The binder covered a mostly helical surface of the SAV-6107-like HEPN domain-containing protein from Nocardiaceae, where methionine and aromatic side chains lay among arginines and many acidic residues.

Target sequence, possibly a single domain of the protein: MQAAGERDPRERFRTAYLAALRGAGAVIALTGADNAPRARSRNAWVLMQGAAPEFTMWADYFSSRSELRAALEAGLDRDVDDDEADEFSSRVGAFLHDVEDLLSASARLRPAPGWTGGLTG

Starting binder, a nanobody (VHH): EVQLQASGGGLVQPGGSLRLSCAASGITSSIFATSWYRQAPGKQREVVATIRFLGATKYQDSVEGRFTISRDMAKNTVYLQMNSLKPEDTAVYFCNAETLGRRSSDYWGQGTQVTVSS

Predicted structure:
Amino acid sequence: MQAAGERDPRERFRTAYLAALRGAGAVIALTGADNAPRARSRNAWVLMQGAAPEFTMWADYFSSRSELRAALEAGLDRDVDDDEADEFSSRVGAFLHDVEDLLSASARLRPAPGWTGGLTG
Amino acid sequence: EVQLQASGGGLVQPGGSLRLSCAASGITSSIFATSWYRQAPGKQREVVATIRFLGATKYQDSVEGRFTISRDMAKNTVYLQMNSLKPEDTAVYFCNAETLGRRSSDYWGQGTQVTVSS
Repeated sequence: MQAAGERDPRERFRTAYLAALRGAGAVIALTGADNAPRARSRNAWVLMQGAAPEFTMWADYFSSRSELRAALEAGLDRDVDDDEADEFSSRVGAFLHDVEDLLSASARLRPAPGWTGGLTG
Repeated sequence: EVQLQASGGGLVQPGGSLRLSCAASGITSSIFATSWYRQAPGKQREVVATIRFLGATKYQDSVEGRFTISRDMAKNTVYLQMNSLKPEDTAVYFCNAETLGRRSSDYWGQGTQVTVSS
């Protein structure tokens, strides 16, 4: 299957990587990056791991892929086939699910039908 | 590689309880989700409960409130506490682990039989 403009697995990899970076940014912001004025933001995976150590496995995984991303950004001709791009996109999806769960668990605006001690349930 | 050992099945009366265990060995640091599946005779294998490595859990509607998935990180073991068991819970139960760093691969434990009958 293909869509126009997404035939290139290298571009699909880059796009998925950007999505993962946005997820890391959300984790960093949740845990007080706004309260850490001297935080280094150059390496998102290091910052995410420091902010949420439970995300170490994801940080390690994405760090291992950062060399490929850097090569692609520099225009180097690296082989990324469709299967590799699809697998990476799938892993980014799983990571973003974990990010969403973390953000939901931390949200102060949780729906609270049972929160009120059995009033409405 | 990851190896999974499922155990804890048995015969119980309706309303009884069992705790299944799924012990993982090998490269377990790559596991990002562990699930329990079951397969009753003549039916397709179906997911029962999932725990993601960050602790989030999800349950099949028919078991929510009766089954609890949990884990012991120190022992690399995921549990399925099954309470208020019903005859329709009778099945072979399997655990499954999804891992990073491998192409679309997951690992399955051997099945453990759960039988609920009077």

All structures and outcomes here were computer predictions, based on a model's assessment of the interface, and none was measured. Numbering is sequential along each chain and follows no antibody scheme.

The nanobody initially engaged the target with all three binding loops, CDR1 to CDR3. Its F32 and L100 rested against target M57, W58 and R91, its F53 and L54 lay around target E54, and its R52 formed a salt bridge with target D98. Each variant was made from the working design, the best up to that point.

## Variant 1: S29->Y and R103->E

S29->Y in CDR1 replaced a serine that grazed target M57, and R103->E in CDR3 an arginine that brushed target E84 and E87. Predicted affinity decreased, and the starting design was retained. The variant could not be placed reliably. Repulsion between the new glutamate and the target's glutamates was plausible, but could not be separated from the tyrosine's effect.

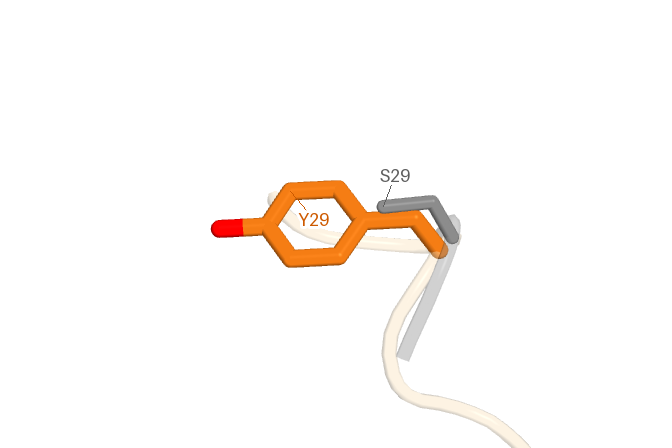
S29->Y is overlaid on the earlier pose, old side chain gray and new orange, with no target residue (blue in other close-ups) near enough to draw. The close-ups each come from a single predicted structure, whose polar contacts are dashed; the text goes by what most predictions agree on, which may be fewer bonds.

## Variant 2: R52->Y and R102->Q

R52->Y removed the CDR2 arginine paired with target D98, while R102->Q changed a CDR3 residue in marginal contact with target E87. This variant was predicted to bind worse and was dropped. Its binding geometry was uncertain. Tyrosine cannot form a salt bridge, which offered a likely explanation, although both substitutions removed positive charge near acidic residues.

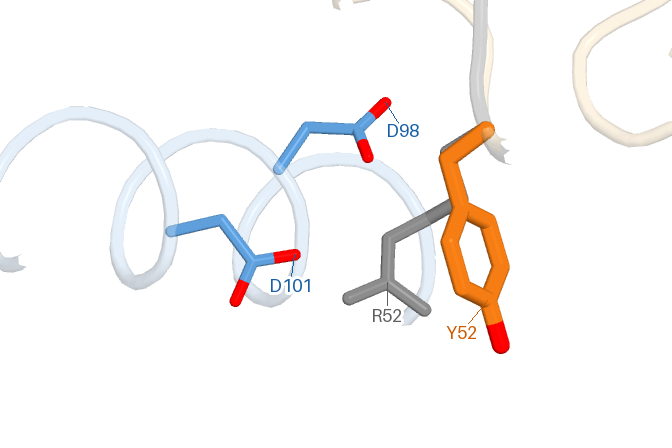
R52->Y is overlaid on the earlier pose beside target D98 and D101.

## Variant 3: S30->G

S30->G removed a CDR1 side chain that only skimmed target M57. Predicted affinity increased, and G30 entered the working design. Contact with M57 stayed faint, but the backbone of binder G101 gained a hydrogen bond to target R91. Glycine's flexibility may have let the loops settle differently.

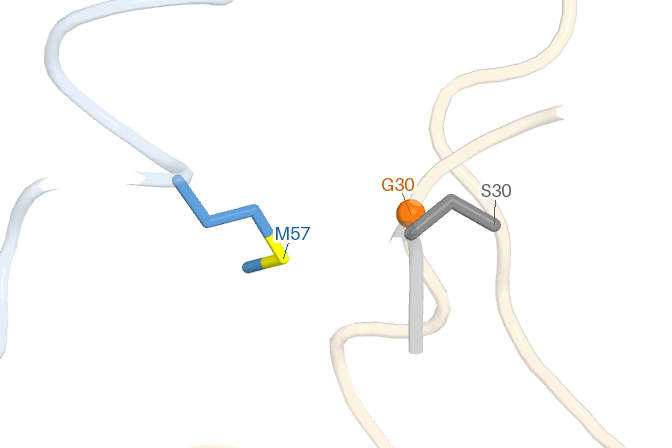
S30->G is shown with target M57.

## Variant 4: S105->E

In CDR3, S105->E replaced a serine hydrogen-bonded to target E87. The substitution lowered predicted affinity and was set aside. The glutamate only brushed target R91, while binder R52 gained packing against target A94. Trading a hydrogen bond for a like charge near E87 probably accounted for the decline.

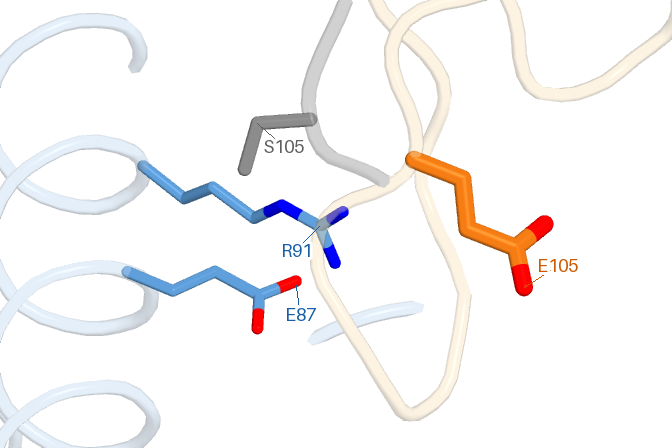
S105->E is shown with target E87 and R91.

## Variant 5: R103->G

R103->G removed a CDR3 side chain that had no persistent target contact in the working design. Predicted affinity was essentially unchanged, and the arginine stayed. The glycine made glancing contact with target E87. In this pose, the arginine apparently contributed little.

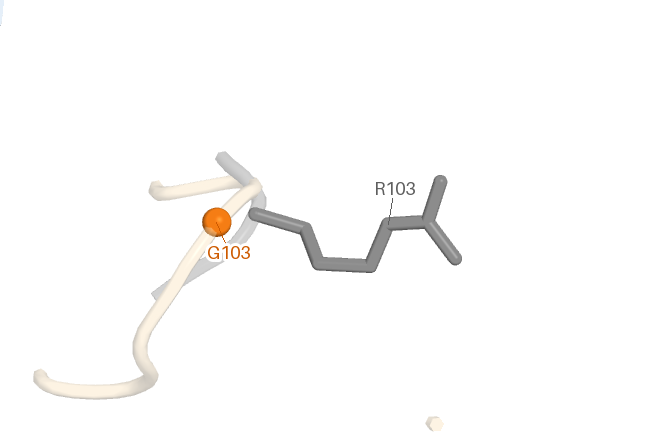
R103->G is shown with no target residue near enough to draw.

## Variant 6: F53->H and G101->K

F53->H altered a CDR2 ring lying against target M57, and G101->K replaced the CDR3 glycine whose backbone bonded to target R91. The pair was predicted to bind better and was carried forward. H53 packed against target M57 and W58, whereas K101 merely grazed target Y61. Binder R52 gained packing with target A94 and a hydrogen bond to H97, and binder R102 gained a backbone hydrogen bond to target R65. The benefit may have been spread across these contacts, and neither substitution could be credited alone.

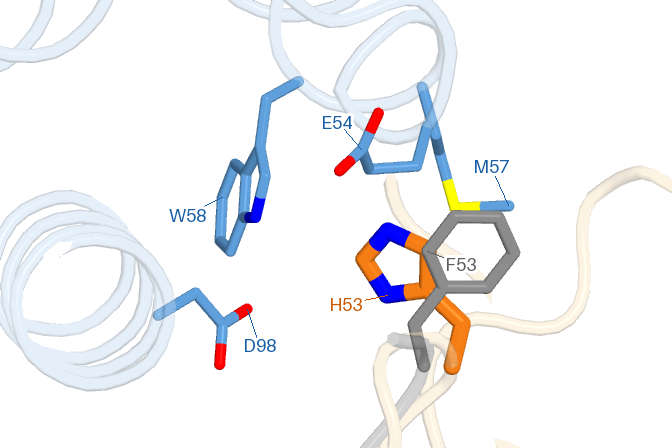
F53->H is shown among target E54, M57, W58 and D98.

## Variant 7: S104->V and S105->E

S104->V replaced a CDR3 serine that lay against target E87 and hydrogen-bonded to E87 and R91. S105->E changed its neighbour, which by now had no stable target contact. Predicted affinity rose, and both substitutions were kept.

V104 preserved the packing and backbone hydrogen bond with E87, and E105 found no steady partner. Binder R103 gained packing against target E84, while binder R102 lost its bond to target R65. Unlike in variant 4, S105->E had no hydrogen bond to sacrifice, so it may simply have been tolerated, or offset by the valine.

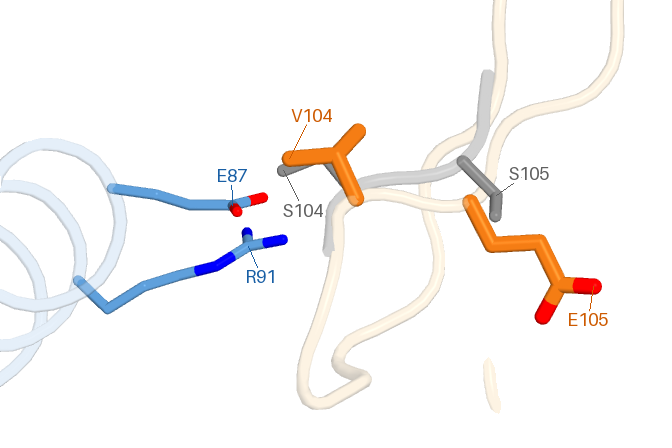
S104->V and S105->E are shown with target E87 and R91.

## Variant 8: F32->L and R103->D

F32->L replaced the CDR1 ring resting on target M57 and W58. R103->D reversed a CDR3 charge that now formed salt bridges with target D81 and E84. Predicted affinity fell sharply, and the variant was discarded. No dependable pose emerged. Aspartate would probably repel those acidic partners, and leucine might fill the ring's space poorly, so either could have been responsible.

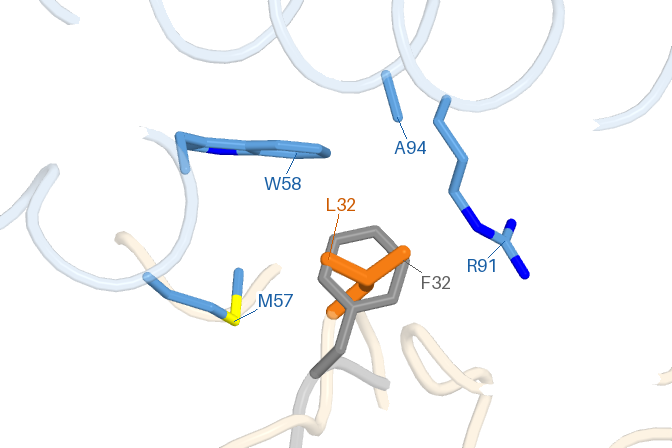
F32->L is shown with target M57, W58, R91 and A94.

## Variant 9: F32->W and K101->R

F32->W enlarged the ring beside target M57 and W58, while K101->R changed a CDR3 lysine lightly touching target Y61 and R91. The combination was predicted to bind much worse and was not adopted. W32 contacted target W58, R91 and A94 but not M57, and R101 grazed target Y61. Binder R103 lost its salt bridge to target E84. Added bulk at either position may have shifted the interface.

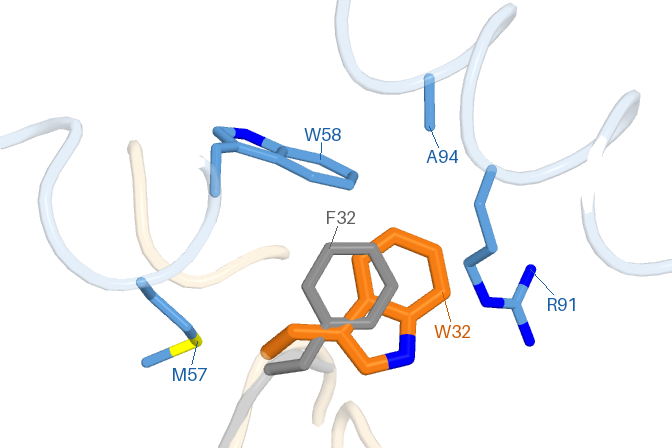
F32->W is shown with target M57, W58, R91 and A94.

## Variant 10: E98->K

E98->K reversed the charge of a CDR3 glutamate that formed a salt bridge with target R91. Predicted affinity increased, making this the working design. The lysine had no lasting target contact. Elsewhere, binder R52 gained a salt bridge with target D101, L100 a backbone hydrogen bond to target R91, and F32 packing against target A94. R52 lost its contacts with A94, and binder H53 left target W58.

A more positive binder may have suited this acidic surface, with the rearranged contacts outweighing the lost salt bridge.

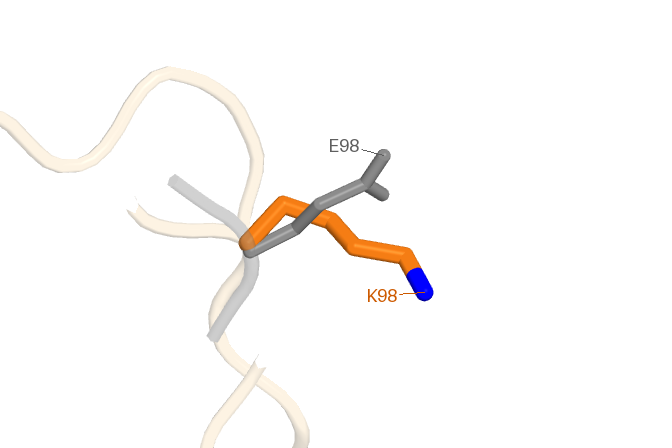
E98->K is shown with the old binder overlaid on the new pose and no target residue near enough to draw.

## Variant 11: F32->K and H53->I

F32->K replaced the CDR1 ring now seated against target W58, R91 and A94, and H53->I changed the CDR2 contact with target M57. A large decrease in predicted affinity followed, and neither substitution was kept. The binder's position was unresolved. Lysine seemed poorly matched to a largely nonpolar site beside an arginine, though isoleucine may also have contributed.

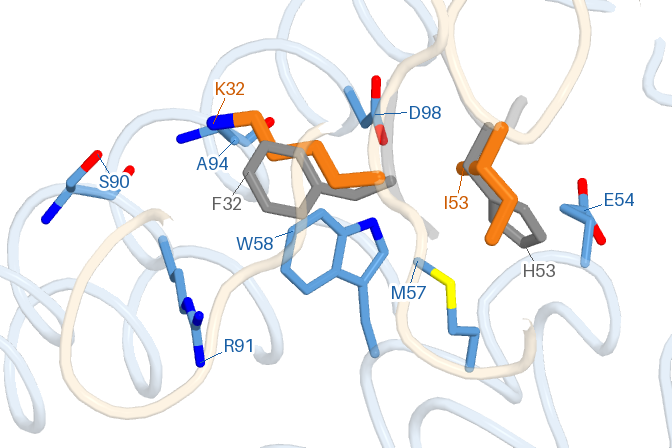
F32->K and H53->I are overlaid on the earlier pose near target residues including M57, W58, R91 and A94.

## Variant 12: L54->R

L54->R replaced the CDR2 leucine nestled against target E54, F55 and D98. The variant was predicted to bind far worse, so leucine remained. No reliable pose was obtained. Despite its acidic residues, this site apparently suited compact nonpolar packing better than a long, positively charged side chain.

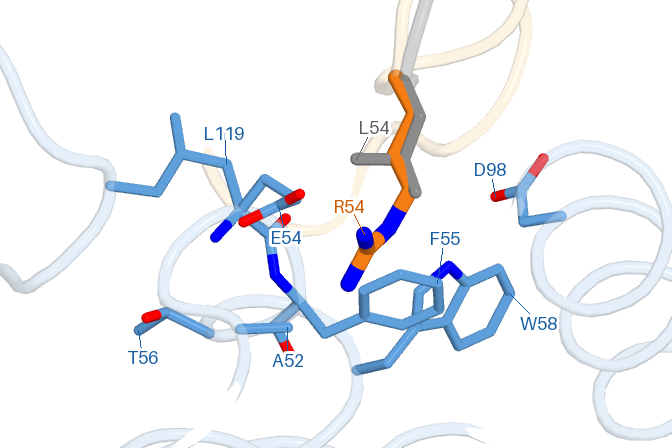
L54->R is overlaid on the earlier pose near target residues including E54, F55, W58 and D98.

## Variant 13: G30->A and F32->V

Within CDR1, G30->A added a methyl group where glycine skimmed target M57, and F32->V shrank the residue contacting target W58, R91 and A94. Predicted affinity dropped steeply, leaving the working design unchanged. The new contacts were uncertain. Valine was probably too short to replace the ring, but the loss of glycine's flexibility could also have mattered.

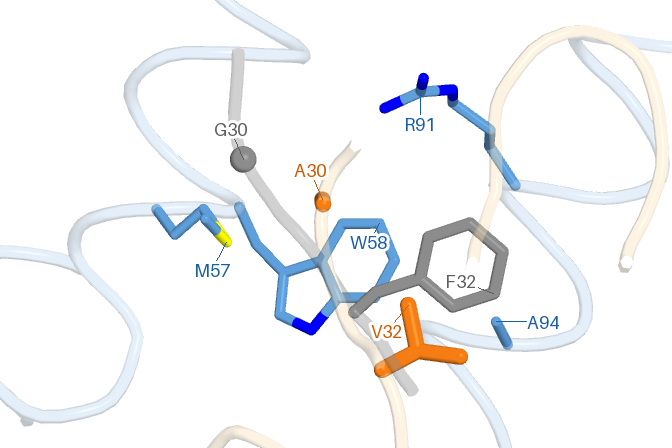
F32->V and G30->A are shown with target M57, W58, R91 and A94.

## Variant 14: R52->A

R52->A truncated the CDR2 arginine that bridged to target D98 and D101. This substitution greatly decreased predicted affinity and was rejected. Although the variant could not be positioned with confidence, the single change isolated the arginine's importance, most likely as a partner for those aspartates.

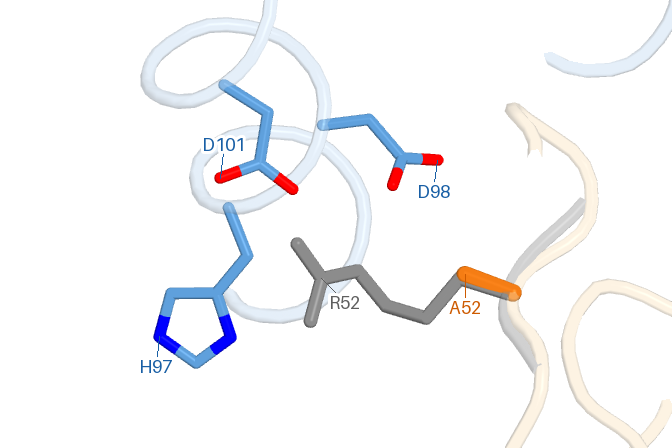
R52->A is overlaid on the earlier pose beside target H97, D98 and D101.

## Variant 15: R52->Y and L54->Y

In CDR2, R52->Y replaced the partner of target D98 and D101, and L54->Y the leucine against target E54, F55 and D98. Much worse binding was predicted, and the pair was dropped. No clear binding geometry emerged. Lost salt bridges would fit the other substitutions of R52, and crowding by Y54 may have added to the cost.

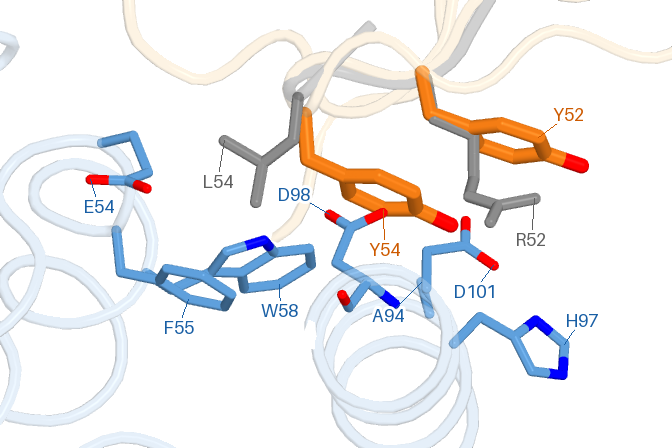
L54->Y and R52->Y are overlaid on the earlier pose near target residues including E54, F55, D98 and D101.

## Variant 16: L100->I

L100->I moved the branch point of a CDR3 leucine that packed against target M57, W58, Y61 and R91 and made a backbone hydrogen bond to R91. Predicted affinity decreased, and leucine was retained. Isoleucine kept the contacts with M57, W58 and Y61 but lost R91, as did the backbone of binder V104. New packing of binder F32, R52 and R102 against target M57, H97 and R65, respectively, apparently did not compensate. Branching nearer the backbone may have disturbed the loop's fit around R91.

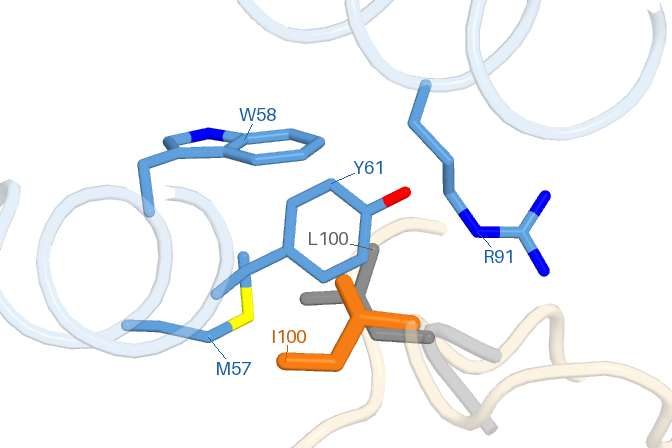
L100->I is shown with target M57, W58, Y61 and R91.

## The resulting design

Variant 10 was the best overall and was predicted to bind far better than the start, with a confidently modelled interface. It carried S30->G, F53->H, E98->K, G101->K, S104->V and S105->E.

Final sequence: EVQLQASGGGLVQPGGSLRLSCAASGITSGIFATSWYRQAPGKQREVVATIRHLGATKYQDSVEGRFTISRDMAKNTVYLQMNSLKPEDTAVYFCNAKTLKRRVEDYWGQGTQVTVSS

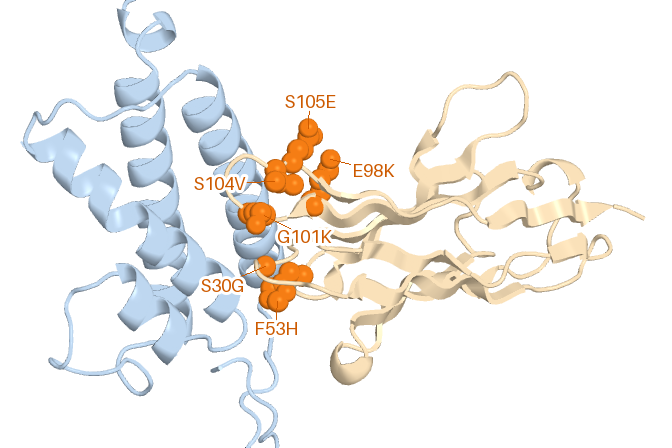
The final complex is shown with the target pale blue, the binder pale orange and side chains differing from the start as orange spheres.

The predictions favored a closely fitted nonpolar core: binder F32 against target W58, R91 and A94, L100 against target M57, W58, Y61 and R91, and L54 beside target F55. Around it they favored positive charge, with binder R52 pairing with target D98 and D101, and R102 and R103 facing the target's D81 and E84 patch. Target R91 was held by backbone hydrogen bonds from binder T99, L100, K101 and V104. Glycine at binder position 30 and lysine at 98 each helped, apparently indirectly.

The predictions argued against removing binder R52, placing arginine at 54 or exchanging leucine for isoleucine at 100. They also disfavored every replacement tried for F32 and acidic residues at 103, although those were tested only alongside other substitutions.